The target was a SnoaL-like domain-containing protein.

Target sequence: MEVLDTYFRRYDEAGKGKEQLDELLALFSDDVMIVLNGAQKPGIQAFTQFLNTFFHVHEDIKHMWDGWMKREDGKYETNWAVCGKLSDGRVYTAEGIDIAELDDQGKIVYLENVPKNPELFQRY

Starting minibinder: SVDINRIAPEDLDGLRLLARWSTPEQIIRDFEEIIEKLGGAPEAEAQLRAVMAEVVEEVRRAARQ

Predicted structure:
């Protein structure tokens, strides 16, 4: 789904400034449910807070994904891998699965991140 | 230090797996973008270039069979 590919592309740019963050957020319903390793973050405001914290500690990031596939329940799923550079210069990688649902206006209404390493989202 | 600028070998496995589902051209584009974004981490860059070369050759070899 092109909006879900755009999500990853805009994520990688969203730390560059307010305009880039807003462009990422524009893909989402205001009532989106974000789930990060099982932790629910309901609504666009909670997601925005997470992103602000995320980009405070990241100098740069790049996602790879193998393609969004529609499931029998109508949700979409992809494997992803990411390489990130932290503000202190450390480089890391991570991988996992994203699960997404779109509303009838094509906005992201559900996005779940299931990381291979469950500690990925600690302290956000 | 080496820890700051190195990626753990097991952490590269996800990139290897995902890259195999792409074309050689897409693999190169994605890895070159990562390497550019990582500027100033030469050991991590070398690791990523090695993985890129490995996966590109594997994909090309599979296509010849």
């Amino acid at each position: 789904m092109e909006v879900l590919d755009t999500y990853f592309r805009r994520y990688d740019e969203a730390g560059k400034g307010k305009e880039q963050l807003d462009e990422l957020l524009a893909l989402f319903s205001d009532d989106v449910m974000i789930v990060l390793n099982g932790a629910q973050k309901p609504g666009i405001q909670a997601f925005t807070q997470f992103l602000n914290t995320f980009f405070h500690v990241h100098e740069d990031i790049k996602h790879m994904w193998d393609g969004w596939m529609k499931r029998e329940d109508g949700k979409y799923e992809t494997n992803w891998a990411v390489c990130g550079k932290l503000s202190d210069g450390r480089v890391y990688t991570a991988e996992g699965i994203d699960i997404a649902e779109l509303d009838d206006q094509g906005k992201i209404v559900y996005l779940e991140n299931v990381p291979k390493n469950p500690e990925l989202f600690q302290r956000y | 230090s080496v820890d700051i600028n190195r990626i753990a070998p097991e952490d590269l496995d996800g990139l290897r797996l995902l890259a195999r589902w792409s074309t050689p051209e897409q693999i190169i584009r994605d890895f070159e973008e990562i390497i550019e974004k990582l500027g100033g981490a030469p050991e991590a860059e070398a690791q990523l270039r090695a993985v890129m070369a490995e996966v590109v050759e594997e994909v090309r070899r599979a296509a010849r069979q």

All structures and binding outcomes described here were computed, not measured.

The first design, Lys37Glu, was less likely to bind than the start, by the model. Lys37, in the binder's second helix, had formed salt bridges with the target's Glu13 and Asp60. The variant could not be placed reliably, plausibly because glutamate brought a negative charge to that acidic patch.

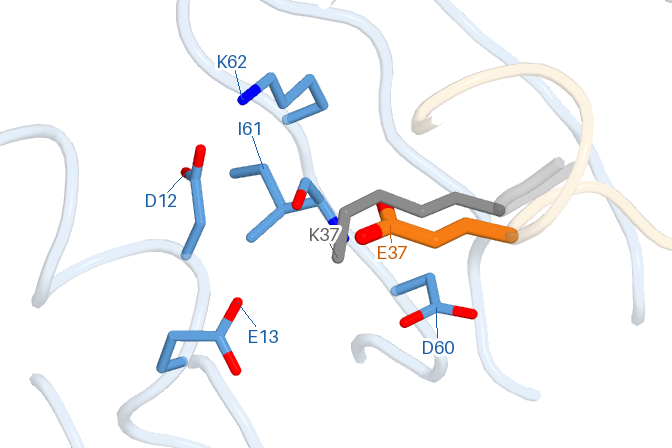
Lys37Glu near the target's Glu13, Asp60 and Lys62, with the old side chain gray, the new one orange and target residues blue. Here and below, any dashes link polar atoms that lie close in one sampled model; the text goes by what most predictions agree on, which may be fewer bonds.

Ile7Gln underperformed the start in silico. In the loop before the binder's first helix, isoleucine had rested against the target's Val91 and Thr93. No dependable complex emerged with glutamine, whose polar amide may have been a poor replacement for that hydrophobic contact.

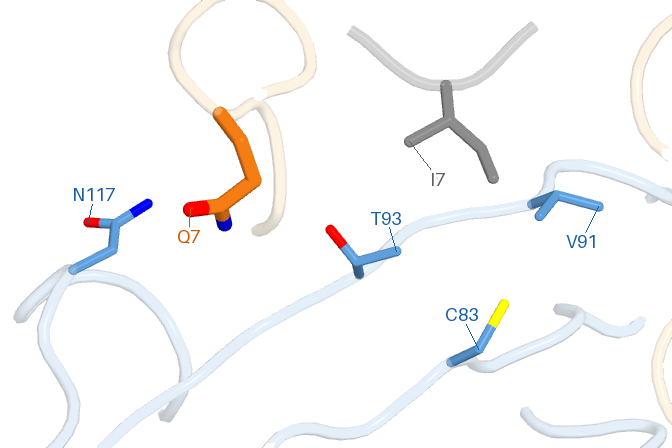
Ile7Gln laid onto the starting pose, near the target's Val91 and Thr93.

Leu38Ala, in the second helix, was predicted to be damaging. Leucine had packed against the target's Cys83 and Val91 while its backbone hydrogen-bonded to Lys85. The new pose was uncertain, but alanine retains the same backbone groups, so lost side-chain packing seemed the likelier cause.

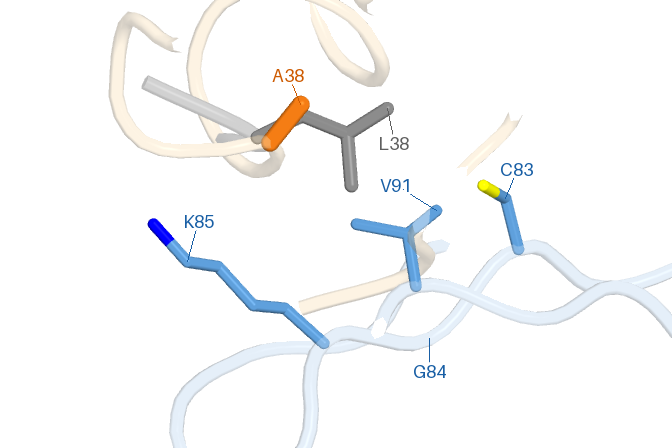
Leu38Ala overlaid on the starting pose beside the target's Cys83, Lys85 and Val91.

Leu15Lys + Glu33Arg was disfavored by the calculation. Leu15, in the first helix, had touched the target's Ala81, while Glu33, in the second, had paired with the target's Lys62. Burying a lysine or reversing a charge could each be costly, and the model offered no trustworthy structure to inspect.

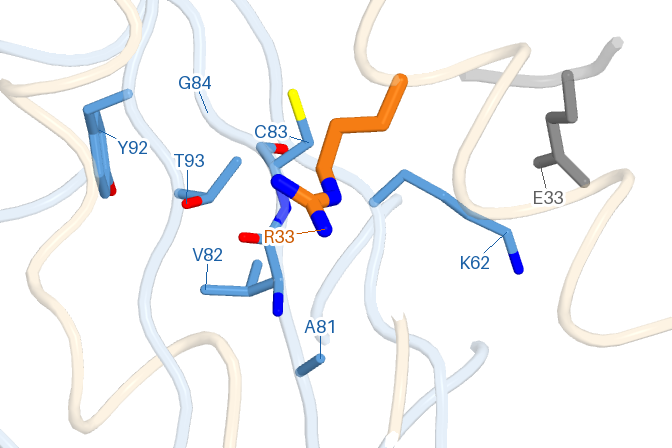
Glu33Arg superimposed on the starting pose, with target residues including Lys62, Ala81 and Cys83.

With Ile4Leu + Leu15Phe, the binder underperformed in silico, leaving the start as the best design so far. Ile4, in the opening loop, had leaned on the target's Arg90. Phenylalanine may have been too bulky for Leu15's place against the target's Ala81, although the pose was unresolved and neither substitution was tested alone.

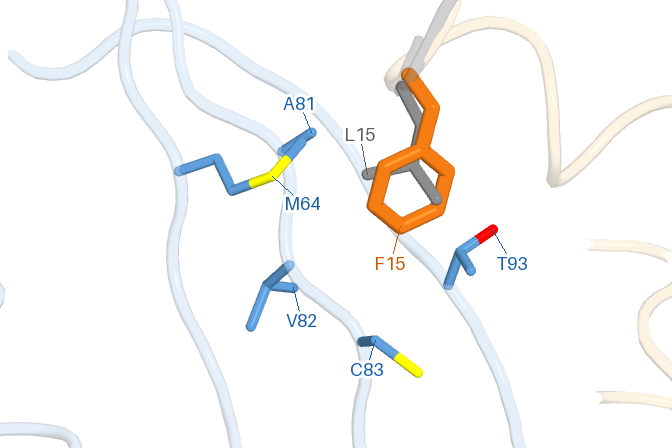
Leu15Phe among the target's Met64, Ala81 and Thr93.

Gly14Val + Trp21Arg was strongly favored by the calculation and became the best design so far. Both positions lay in the first helix. Glycine had only grazed the target's Ala81 and Glu95, whereas valine packed against Thr93 and Glu95. Arginine kept tryptophan's contact with the target's Asp66 and added a salt bridge. The binder's Asp11 and Lys37 also gained hydrogen bonds to the target backbone. Filling a gap and complementing a charge could both have helped, but their shares could not be separated.

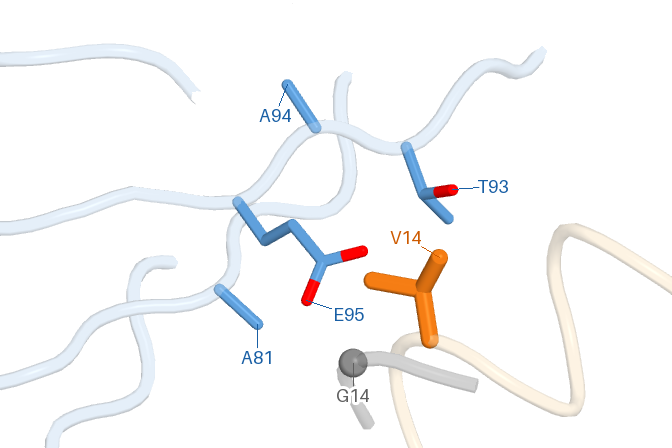
Gly14Val facing the target's Ala81, Thr93 and Glu95.

Added to that design, Ser22Leu was predicted to be advantageous. In the loop between the first two helices, serine had merely brushed the target's Trp65. Leucine reached the target's Asp66, and the binder's Leu15 gained contact with the target's Met64, suggesting a snugger fit. The best design so far now carried Val14, Arg21 and Leu22.

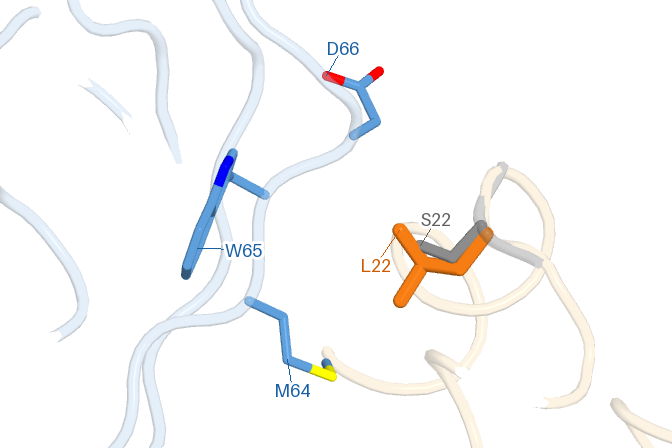
Ser22Leu beside the target's Met64, Trp65 and Asp66.

Val14Arg + Arg21Tyr made that binder less likely to bind, by the model, and was dropped. Arg14 hydrogen-bonded to the target's Thr93 and formed a salt bridge with Glu95. However, tyrosine gave up the salt bridge to the target's Asp66, and the binder's Leu22 lost its contact there too. The new polar interactions apparently did not make up for the losses.

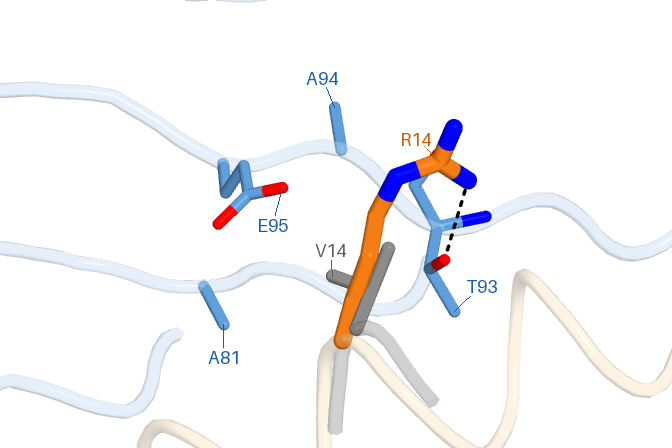
Val14Arg next to the target's Thr93, Ala94 and Glu95.

Asp30Phe + Lys37Asn, both in the second helix, was heavily disfavored by the calculation. Phenylalanine lay along the target's Lys62, His63 and Met64 but could not reproduce Asp30's salt bridge to Lys62. Asparagine hydrogen-bonded to the target's Asp60, forfeiting lysine's salt bridges to Glu13 and Asp60. Lost charge pairing was a likely explanation, though either substitution could have dominated.

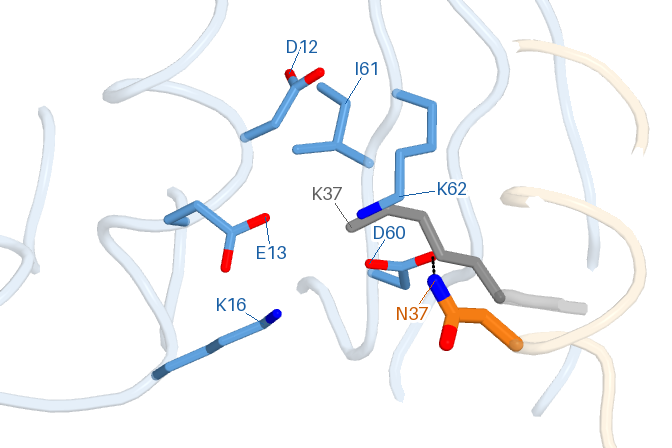
Lys37Asn near the target's Glu13, Asp60 and Ile61.

Glu33Arg alone was predicted to be tolerated, with no gain to carry forward. Glutamate had paired with the target's Lys62 while sitting near its acidic Glu13. Arginine paired with Glu13 while sitting near the target's basic Lys16, so either charge met both attraction and repulsion. This pointed to Leu15Lys as the problem in the earlier pairing, although the surrounding binder had since changed.

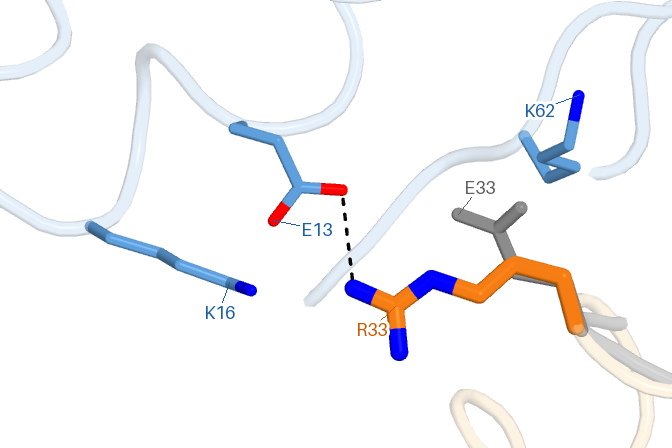
Glu33Arg among the target's Glu13, Lys16 and Lys62.

Leu18Phe was level with the best design so far by the score, and was not kept. From the first helix, both side chains covered the same broad target patch, Met64 to Asp66 and Asn79 to Ala81. The ring seemed to fit without finding any new partner.

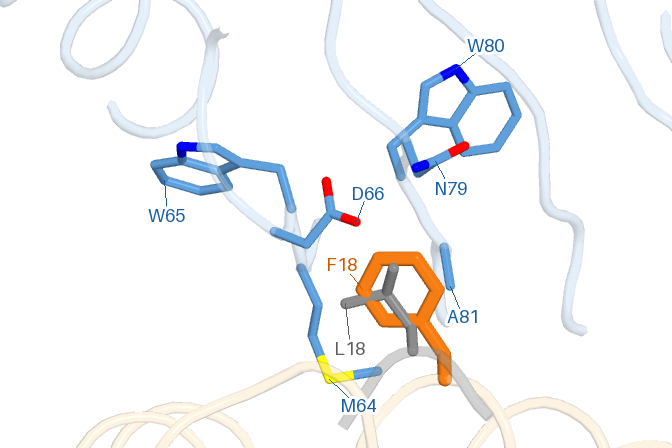
Leu18Phe over the target's Met64 to Asp66 and Asn79 to Ala81.

Arg21His left the binder about as likely to bind, by the model, so arginine stayed. Histidine still touched the target's Asp66, with a hydrogen bond replacing the salt bridge. A full positive charge therefore appeared unnecessary at this position.

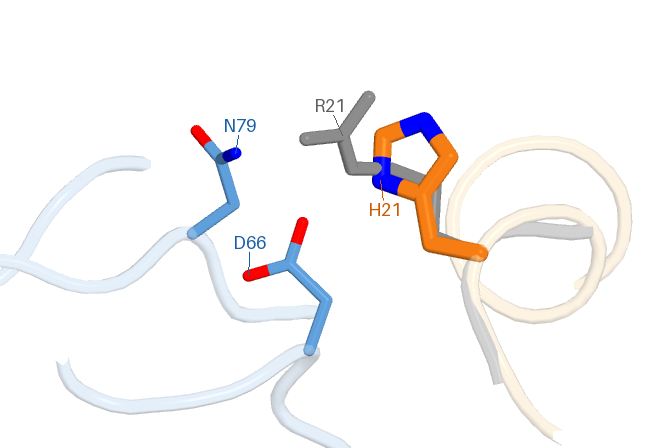
Arg21His with the target's Asp66 and Asn79.

Leu18Phe + Lys37Arg made no appreciable difference in silico and was set aside. Phenylalanine again covered leucine's patch, and arginine preserved the salt bridges to the target's Glu13 and Asp60. Alongside the glutamate and asparagine variants, this suggested that positive charge mattered more than exact shape at binder position 37.

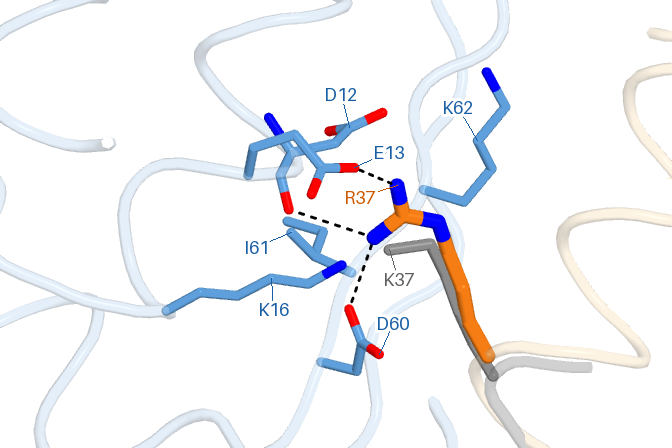
Lys37Arg facing the target's Asp12, Glu13 and Asp60.

Asp30Asn was neither favored nor disfavored by the calculation, and aspartate remained. The amide kept contact with the target's Met64 and exchanged the salt bridge to Lys62 for a hydrogen bond. Losing this charge alone was thus unlikely to explain the steep decline with Asp30Phe + Lys37Asn.

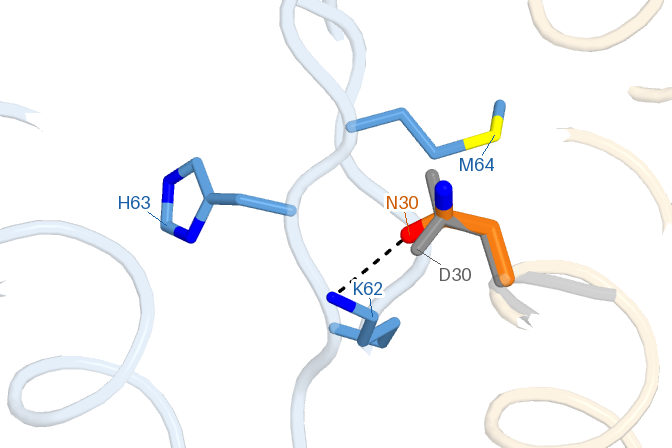
Asp30Asn alongside the target's Lys62, His63 and Met64.

Asp11Asn + Leu38Met was predicted to be tolerated but did not displace the best design so far. In the first helix, asparagine maintained aspartate's hydrogen bonds to the target's Thr93. Methionine kept the backbone bond to the target's Lys85 and spread beyond Val91 to Ile61, Cys83 and Gly84. That wider footprint brought the pair no net benefit.

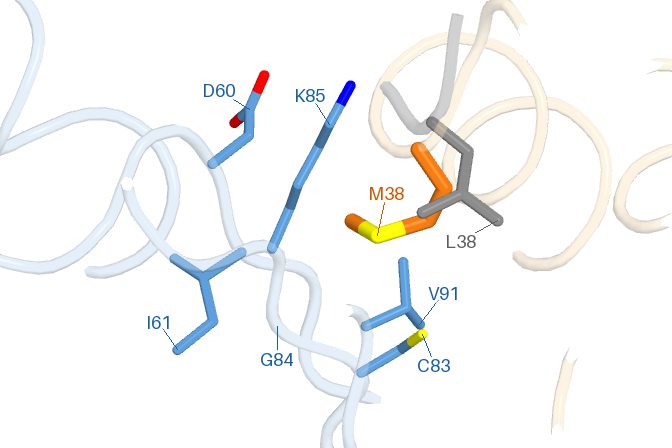
Leu38Met amid the target's Ile61, Cys83, Lys85 and Val91.

Leu18Met performed on a par with the best design so far in silico, and leucine was retained. Methionine touched the same target residues as leucine and phenylalanine, including Met64, Trp65 and Trp80. This surface seemed to accept sizeable hydrophobic side chains of several shapes.

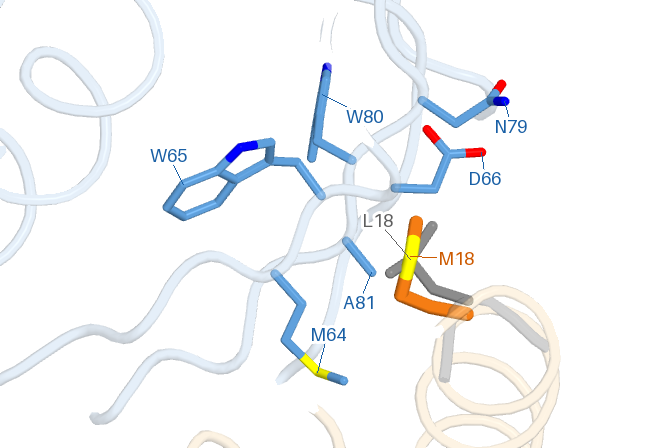
Leu18Met against the target's Met64, Trp65, Trp80 and Ala81.

Ile4Pro + Ile34Leu was neither superior nor inferior by the score, and was not adopted. Binder position 4 by now only skimmed the target near Gly89, with either side chain. In the second helix, Leu34 reproduced isoleucine's packing against the target's Lys62 and Cys83, as might be expected of an isomer.

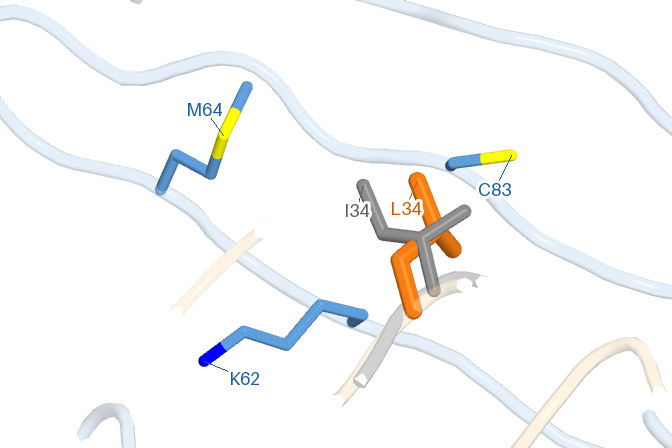
Ile34Leu near the target's Lys62, Met64 and Cys83.

Asp11Lys + Leu22Tyr was predicted to be severely damaging. Aspartate had hydrogen-bonded to the target's Thr93, and leucine had rested on the target's Asp66. Lysine's charged side chain cannot accept hydrogen bonds, and tyrosine may have crowded the loop, but without a credible pose both explanations remained tentative.

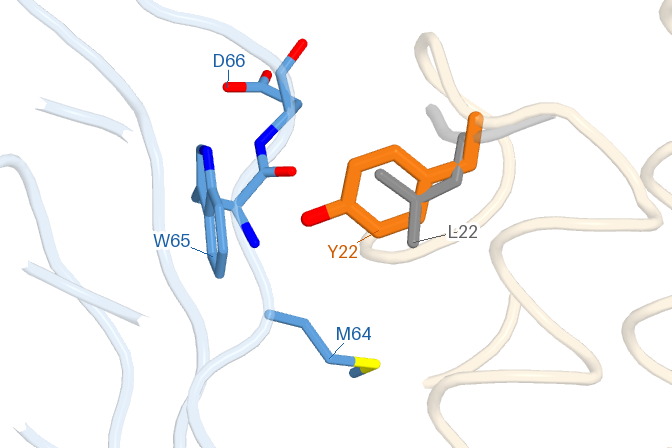
Leu22Tyr laid onto the earlier design's pose, by the target's Met64, Trp65 and Asp66.

The best design overall carried Gly14Val + Trp21Arg + Ser22Leu. It was far more likely to bind than the start, by the model, and its interface was predicted with confidence.

Final sequence: SVDINRIAPEDLDVLRLLARRLTPEQIIRDFEEIIEKLGGAPEAEAQLRAVMAEVVEEVRRAARQ

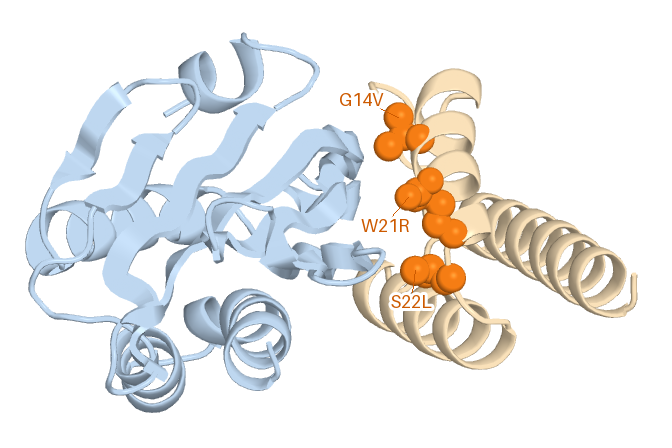
The final complex, with the target pale blue, the binder pale orange and side chains that differ from the start as orange spheres.

Taken together, the predictions favored a binder that laid hydrophobic side chains across the target's strands, using Leu15, Leu18, Phe31, Ile34 and Leu38. Position 18 accepted leucine, phenylalanine or methionine, while position 38 appeared to need more bulk than alanine. The gains came from Val14 and Arg21 together, facing the target's Thr93 and Asp66 respectively, and then from leucine at position 22.

Around that core, the calculations preferred a positive residue at binder position 37 for the target's Glu13 and Asp60, and aspartate or asparagine at 11 for the target's Thr93. Hydrogen bonds could stand in for salt bridges at binder positions 21 and 30, and position 33 took either charge. The predictions argued against glutamate at 37, glutamine at 7 and alanine at 38. Less certainly, because they appeared only in pairs, they also discouraged lysine or phenylalanine at 15, lysine at 11, arginine at 14, tyrosine at 21 or 22, and phenylalanine at 30 combined with asparagine at 37.